# Shaping a nanobody around a sulfur carrier protein

A phenylalanine sits on a loop of our target, offering a flat, oily ring among charged neighbors. The protein is the molybdopterin synthase sulfur carrier subunit from Pirellulaceae, and our binder is a nanobody of 125 residues. Every structure and outcome you'll meet is computed, and none is measured.

Here is the target: MTSTAPLRILLFAGVRDAAGCDVANVAVDHPVTAAKVIESVAAQIPAAAPLIGVSRLAVDGRYVGPDHVIRHADVELALIPPVSGG

And here is the starting nanobody: QVQLQESGGGLVQAGGSLRLSCAASGGTDSINSMGWFRQAPGKEREFVAASLRLVDETYYADSVRGRFTISRDNAKNTVYLEMNSLKPEDTAVYYCAARRGLDIRKRSSGSYDFWGQGTQVTVSS

Predicted structure:
Amino acid sequence: MTSTAPLRILLFAGVRDAAGCDVANVAVDHPVTAAKVIESVAAQIPAAAPLIGVSRLAVDGRYVGPDHVIRHADVELALIPPVSGG
Amino acid sequence: QVQLQESGGGLVQAGGSLRLSCAASGGTDSINSMGWFRQAPGKEREFVAASLRLVDETYYADSVRGRFTISRDNAKNTVYLEMNSLKPEDTAVYYCAARRGLDIRKRSSGSYDFWGQGTQVTVSS
Repeated sequence: MTSTAPLRILLFAGVRDAAGCDVANVAVDHPVTAAKVIESVAAQIPAAAPLIGVSRLAVDGRYVGPDHVIRHADVELALIPPVSGG
Repeated sequence: QVQLQESGGGLVQAGGSLRLSCAASGGTDSINSMGWFRQAPGKEREFVAASLRLVDETYYADSVRGRFTISRDNAKNTVYLEMNSLKPEDTAVYYCAARRGLDIRKRSSGSYDFWGQGTQVTVSS
């Protein structure tokens, strides 16, 4: 077991609206991939899960791919759903 | 180094309108939030409005909601503050501010990394 510090994930737009909150806190073992973080948030908030599943993770204000590794809880994490009509 | 340049301040009668601009230059790829604070004499600097880059969202202080509109031109790295129905209590130095982060709960002046020099807005009765 490497670490169990919770991650704070900012929720925006349709994800925030569907979740009914603007932050999700998930307990994960570090290190963790972006894909696993997204899975964990979706499992915790079933009402928003379909939209979370198509959302992108931003780490410290930059989009990352699903294989991006998060090693510490002191980064800024955000889930941003796709922009429709754009 | 990021630099912010405000323009559009001035003297206006109560009930009038004014439009502020803030152009960002130098390393602007690192900016995710741009917005406005204001400081009246003898008061602390207070949040007015902010716009996010990665998501099309805007935020307003309660005291200006419905009267002020923030907008953004991403191609020019510029934000605008359209101020309508101005009141004498809107008199202040207005500061453009920018930060790297996206956390919308961080609306205190200490959360912002970059600042303009300020532009005076004076609303006469």

Numbering runs sequentially along each chain, with no antibody scheme. The ring is the target's F12, approached at the outset by the binder's CDR2 and CDR3 loops. We compare each mutant with the current lead, the best design up to that point.

## CDR3 and the acidic loops

We begin with S33I + G101L, which I expect to strengthen binding. The binder's G101, in CDR3, only grazes the target's E76, while leucine rests against both D60 and E76, plausibly covering the carbon portions of those acids. Position 33, in CDR1, has no lasting contact either way. Elsewhere, the binder's L102 gains contact with the target's G61 as N32 and L54 stop packing there, and E57 loses a hydrogen bond. We can't divide the credit, and both mutations enter the lead.

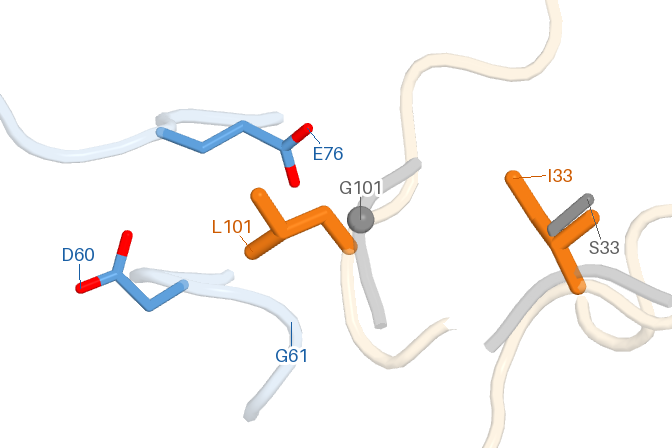
G101L and S33I with the target's D60, G61 and E76, showing old side chains in gray, new ones in orange and target residues in blue. The close-ups each come from a single predicted structure, whose polar contacts are dashed; the text follows the consensus of the predictions, so the two can differ.

V55N + L101Q is computed to be far worse than the current lead. The binder's V55, in CDR2, lies against the target's F12 and I80, and L101 covers D60 and E76. With amides at both positions, no reliable pose emerges. Lost hydrophobic contact is a possible cause, but we have no new contacts to inspect.

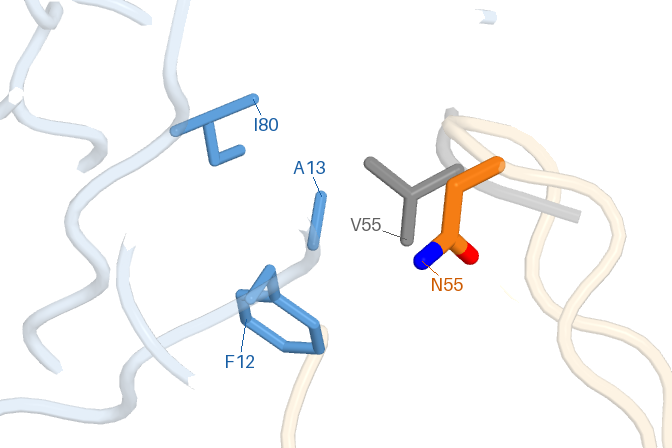
V55N laid onto the earlier design's pose, with the target's F12, A13 and I80.

Against the current lead, R107F likely loses on binding. Neither side chain at this CDR3 position keeps hold of the target, and the binder's N32 even regains its packing on G61. The contacts don't explain the loss.

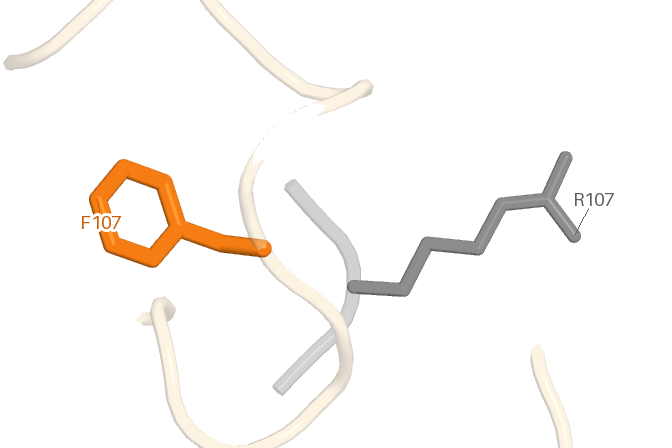
R107F, with no target residue near enough to draw.

## Around F12

My guess is that L52F + L101F weakens binding sharply. The binder's new rings meet the same partners as its leucines did: the target's F12 for position 52 in CDR2, and D60 and E76 for 101. E57 recovers its hydrogen bond to the backbone of the target's A13. One or both rings may fit awkwardly, though the contacts don't show it.

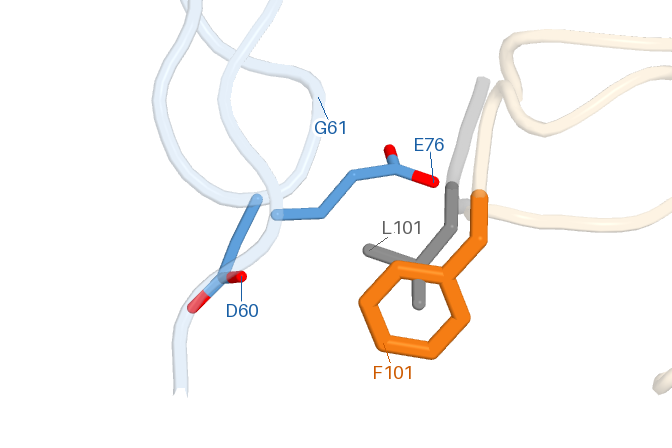
L101F beside the target's D60, G61 and E76.

L52S + L102F comes out worse in the prediction. Serine gives up the binder's contact from position 52 to F12. In CDR3, phenylalanine at 102 keeps leucine's contacts with the target's F12 and G61 and its backbone hydrogen bond to E76, then adds A58, A78 and I80. That wider reach doesn't carry the pair, and either mutation could be responsible.

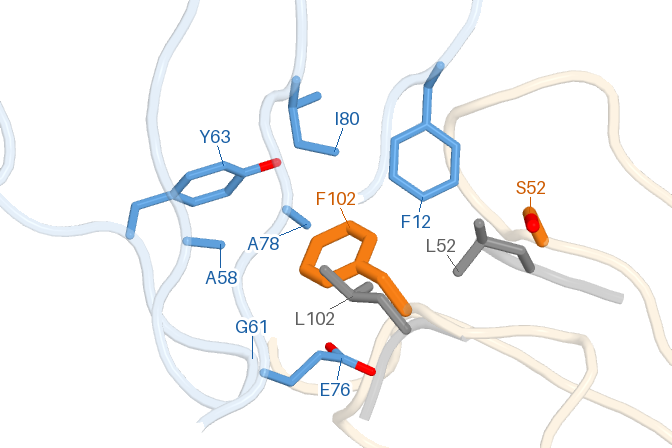
L102F and L52S with the target's F12, A58, G61, A78 and I80.

L102Y likely beats the current lead on binding. Tyrosine also extends beyond F12 and G61 to the target's A58, A78 and I80, keeping the backbone bond to E76. With the binder's L52 present, a ring may cover this nonpolar patch well. Meanwhile, the binder's V55 leaves F12, E57 bonds to A13 again, and R105 moves away from the target's like-charged R8. We carry Y102 forward.

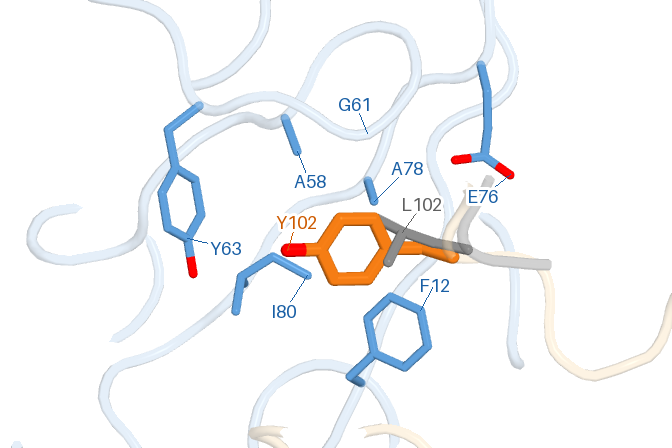
L102Y among the target's F12, A58, G61, A78 and I80.

I expect L52N to weaken binding greatly. The binder's leucine packs against F12, whereas asparagine merely brushes it. V55 returns to that ring, but E57 loses its bond to A13 and R105 approaches R8 again. In this tyrosine background, the loss of leucine's contact may matter. We keep the lead.

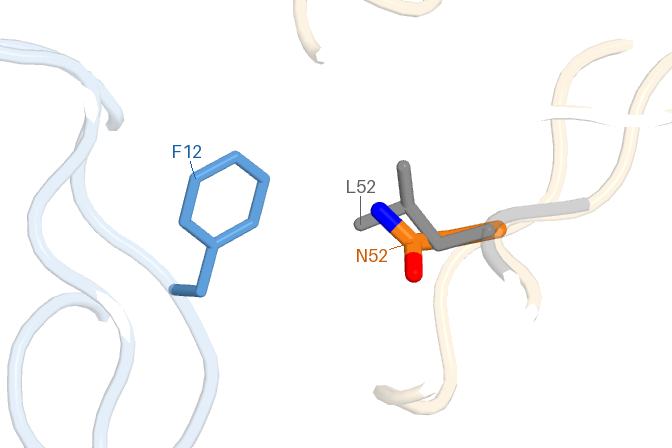
L52N next to the target's F12.

L52N + Y102L is computed to be better than the current lead. Asparagine again hardly reaches F12. Leucine at 102 retains just the target's A78 and the backbone bond to E76, and E57's bond to A13 goes. However, the binder's V55 returns to F12, and R100 settles against the target's G61 and R62.

Notice that this mutant differs from the previous one only at 102. Tyrosine is favored alongside L52, and leucine alongside N52, so I infer that these positions jointly influence how the loops sit. The new lead carries I33, N52 and L101, with the original L102 restored.

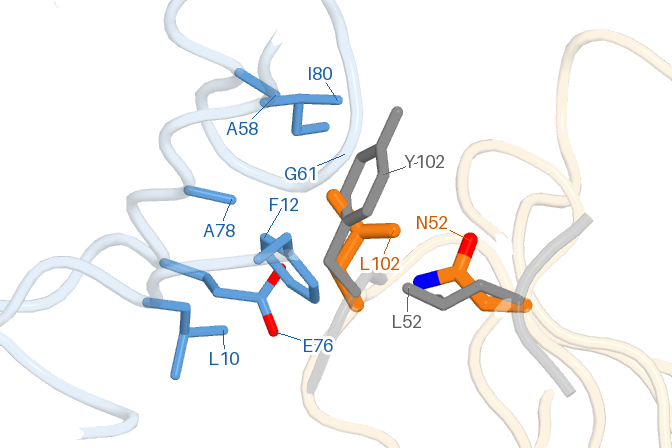
Y102L and L52N with the target's F12, G61, E76, A78 and I80.

## The charged strand and the CDR2 edge

Against the current lead, L54P + R105K likely loses by a wide margin. The binder's L54 now only skims the target's Y63 and I80, and proline does likewise, also brushing V83. Lysine keeps the binder's R105 salt bridge to the target's D22 and sheds its closeness to R8. Those contacts look harmless. Proline might strain CDR2, but the pair leaves the cause open.

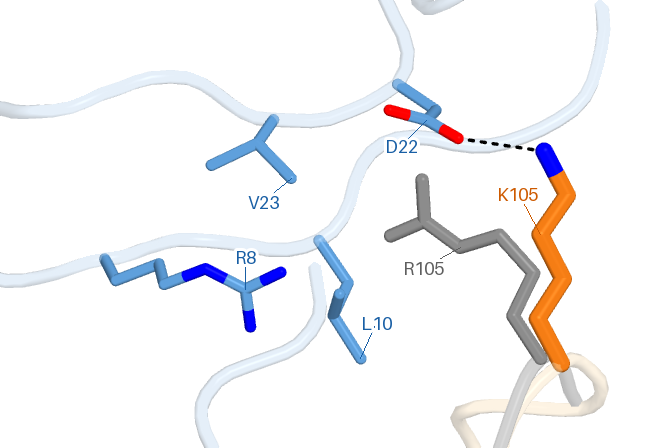
R105K near the target's R8, L10, D22 and V23.

My guess is that D103F weakens binding severely. In CDR3, the binder's D103 forms a salt bridge with the target's R8, packs against L10 and makes a backbone hydrogen bond to E76. Phenylalanine yields no trustworthy pose. A bulky, neutral ring can't pair with arginine as aspartate does, which may be why.

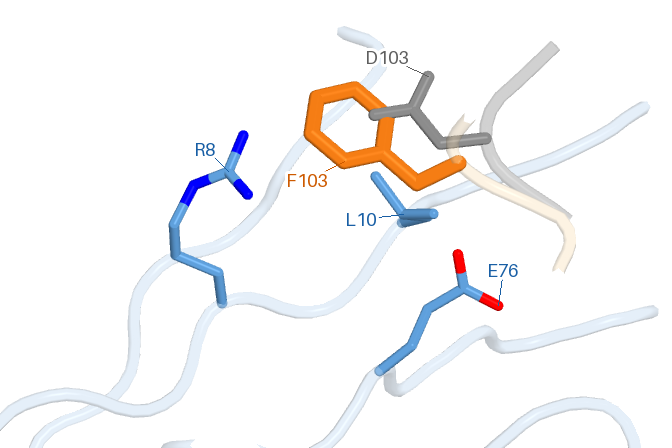
D103F with the target's R8, L10 and E76.

V55F is predicted to be worse. The binder's valine touches F12, while phenylalanine spreads across the target's F12, A13, I80, P81 and V83. The extra contact brings no benefit, perhaps because the ring crowds this edge.

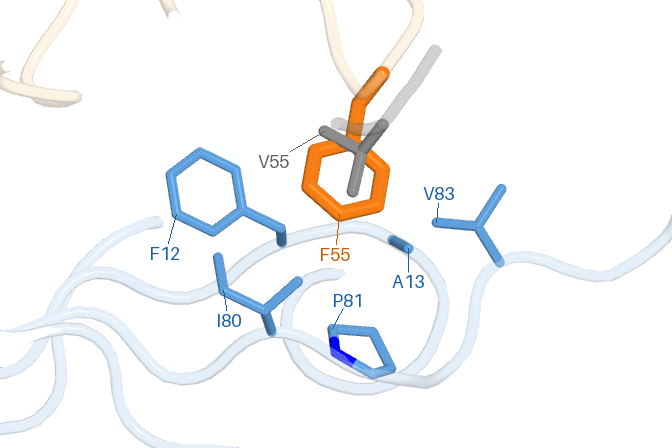
V55F beside the target's F12, A13, I80, P81 and V83.

L54V + R105S likely falls far behind the current lead. Valine turns the binder's light touch at 54 into packing on the target's I80. Serine at 105 loses steady contact altogether, including the salt bridge to D22. That bridge is a suspect, although this mutant doesn't isolate it.

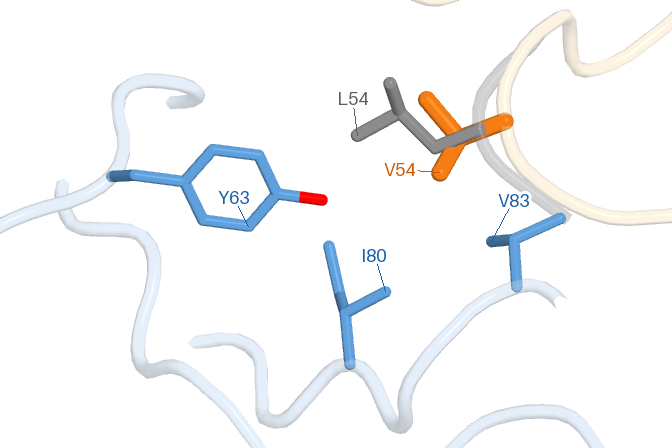
L54V with the target's Y63, I80 and V83.

I expect L54I to leave binding about unchanged. Like the binder's leucine, isoleucine only grazes the target's Y63 and I80, adding a faint touch on V83. A similar side chain at a loose contact plausibly matters little. L54 stays.

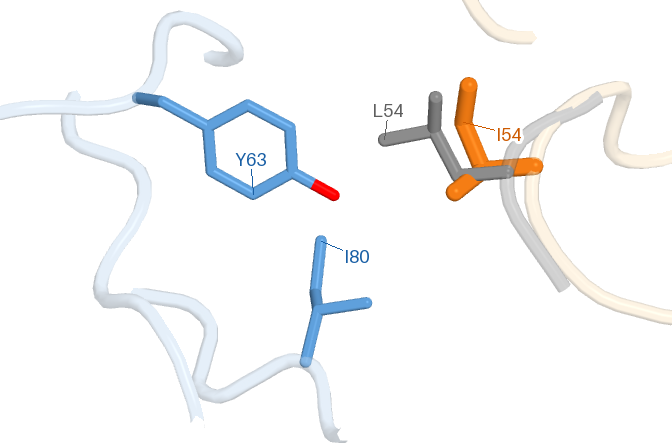
L54I near the target's Y63 and I80.

V55L + D103Y is computed to be far worse. It enlarges the binder's side chain on F12 and removes the acid paired with the target's R8, and the pose becomes uncertain. This echoes D103F, though leucine may contribute too.

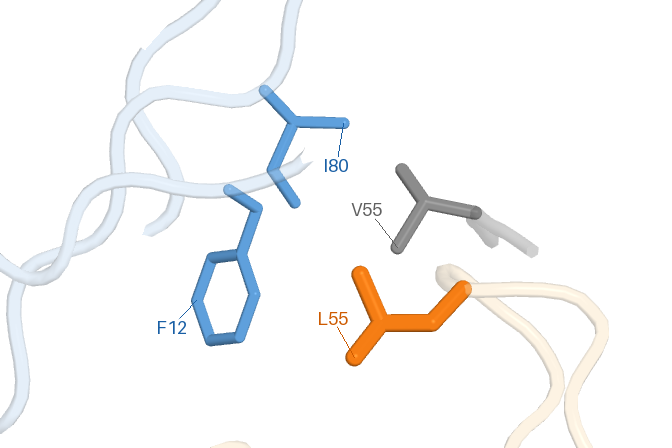
V55L with the target's F12 and I80.

## CDR3 along D60 and E76

Against the current lead, R100F + L101E likely loses heavily. The binder's R100 lies along the target's D60, G61 and R62, despite sharing R62's charge, and L101 covers D60 and E76. The mutant has no dependable pose. Glutamate between two acids could be repelled, and losing the arginine may also hurt.

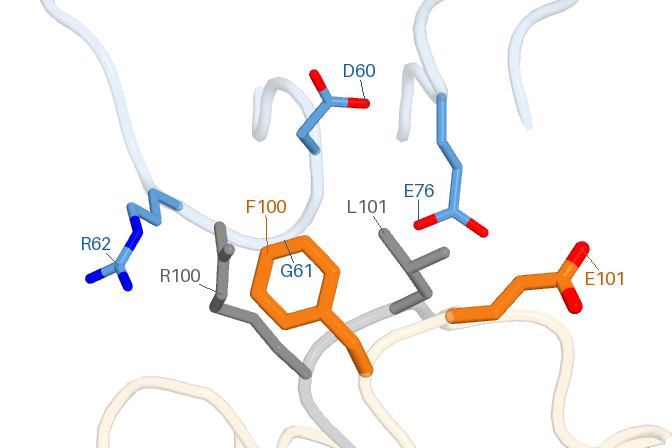
R100F and L101E with the target's D60, G61, R62 and E76.

My guess is that L101R + L102F weakens binding greatly. Arginine keeps the binder's packing on D60 and E76 and adds a salt bridge to D60. Phenylalanine keeps the backbone bond and reaches beyond A78 to the target's F12, A58, G61 and I80. These gains don't explain the result. A ring at 102 may again suit N52 poorly, but arginine could share the blame.

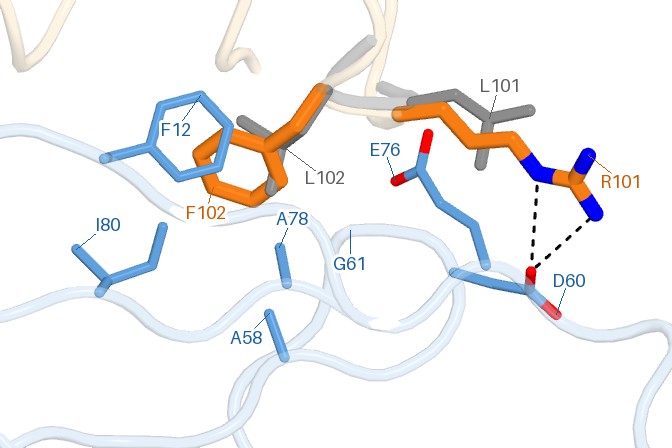
L102F and L101R with the target's F12, A58, D60, G61, E76, A78 and I80.

## What the target wants

The best design overall carries S33I + L52N + G101L. It is predicted to bind far better than the start, with a confidently modelled interface.

Its sequence is: QVQLQESGGGLVQAGGSLRLSCAASGGTDSINIMGWFRQAPGKEREFVAASNRLVDETYYADSVRGRFTISRDNAKNTVYLEMNSLKPEDTAVYYCAARRLLDIRKRSSGSYDFWGQGTQVTVSS

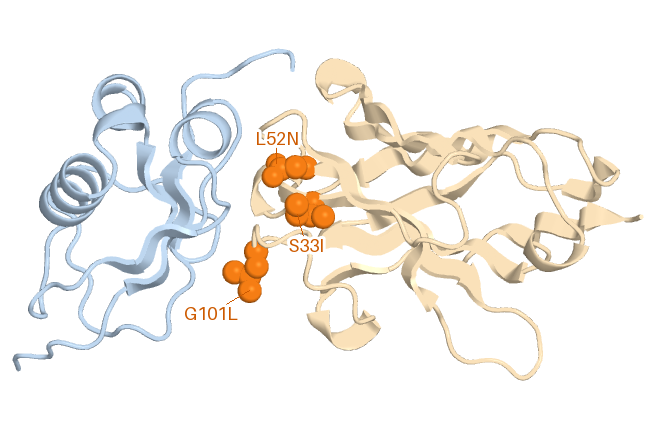
The final complex, with the target in pale blue, the binder in pale orange and side chains that differ from the start as orange spheres.

The predictions favor an interface carried mainly by CDR3. The binder's D103 supplies an acid for the target's R8, and R105 a base for D22. R100 lays a long side chain along D60, G61 and R62, while L101 covers D60 and E76. Leucine looks preferable at 101, although every alternative came with another mutation. The backbone at 102 and 103 hydrogen bonds to E76.

Outside CDR3, the favored design keeps a compact, nonpolar V55 on the target's F12. The binder's E57 also touches that ring and pairs with the target's R16, and N32 bonds to the backbone of G61. These last two positions were never varied. Position 54 accepts leucine or isoleucine.

Finally, the predictions favor choosing 52 and 102 together, with asparagine and leucine the best pairing tried. They argue against aromatic rings at 55, 103 or 107, against a ring at 102 alongside N52, and against assuming that a side chain helps because it touches more of the target.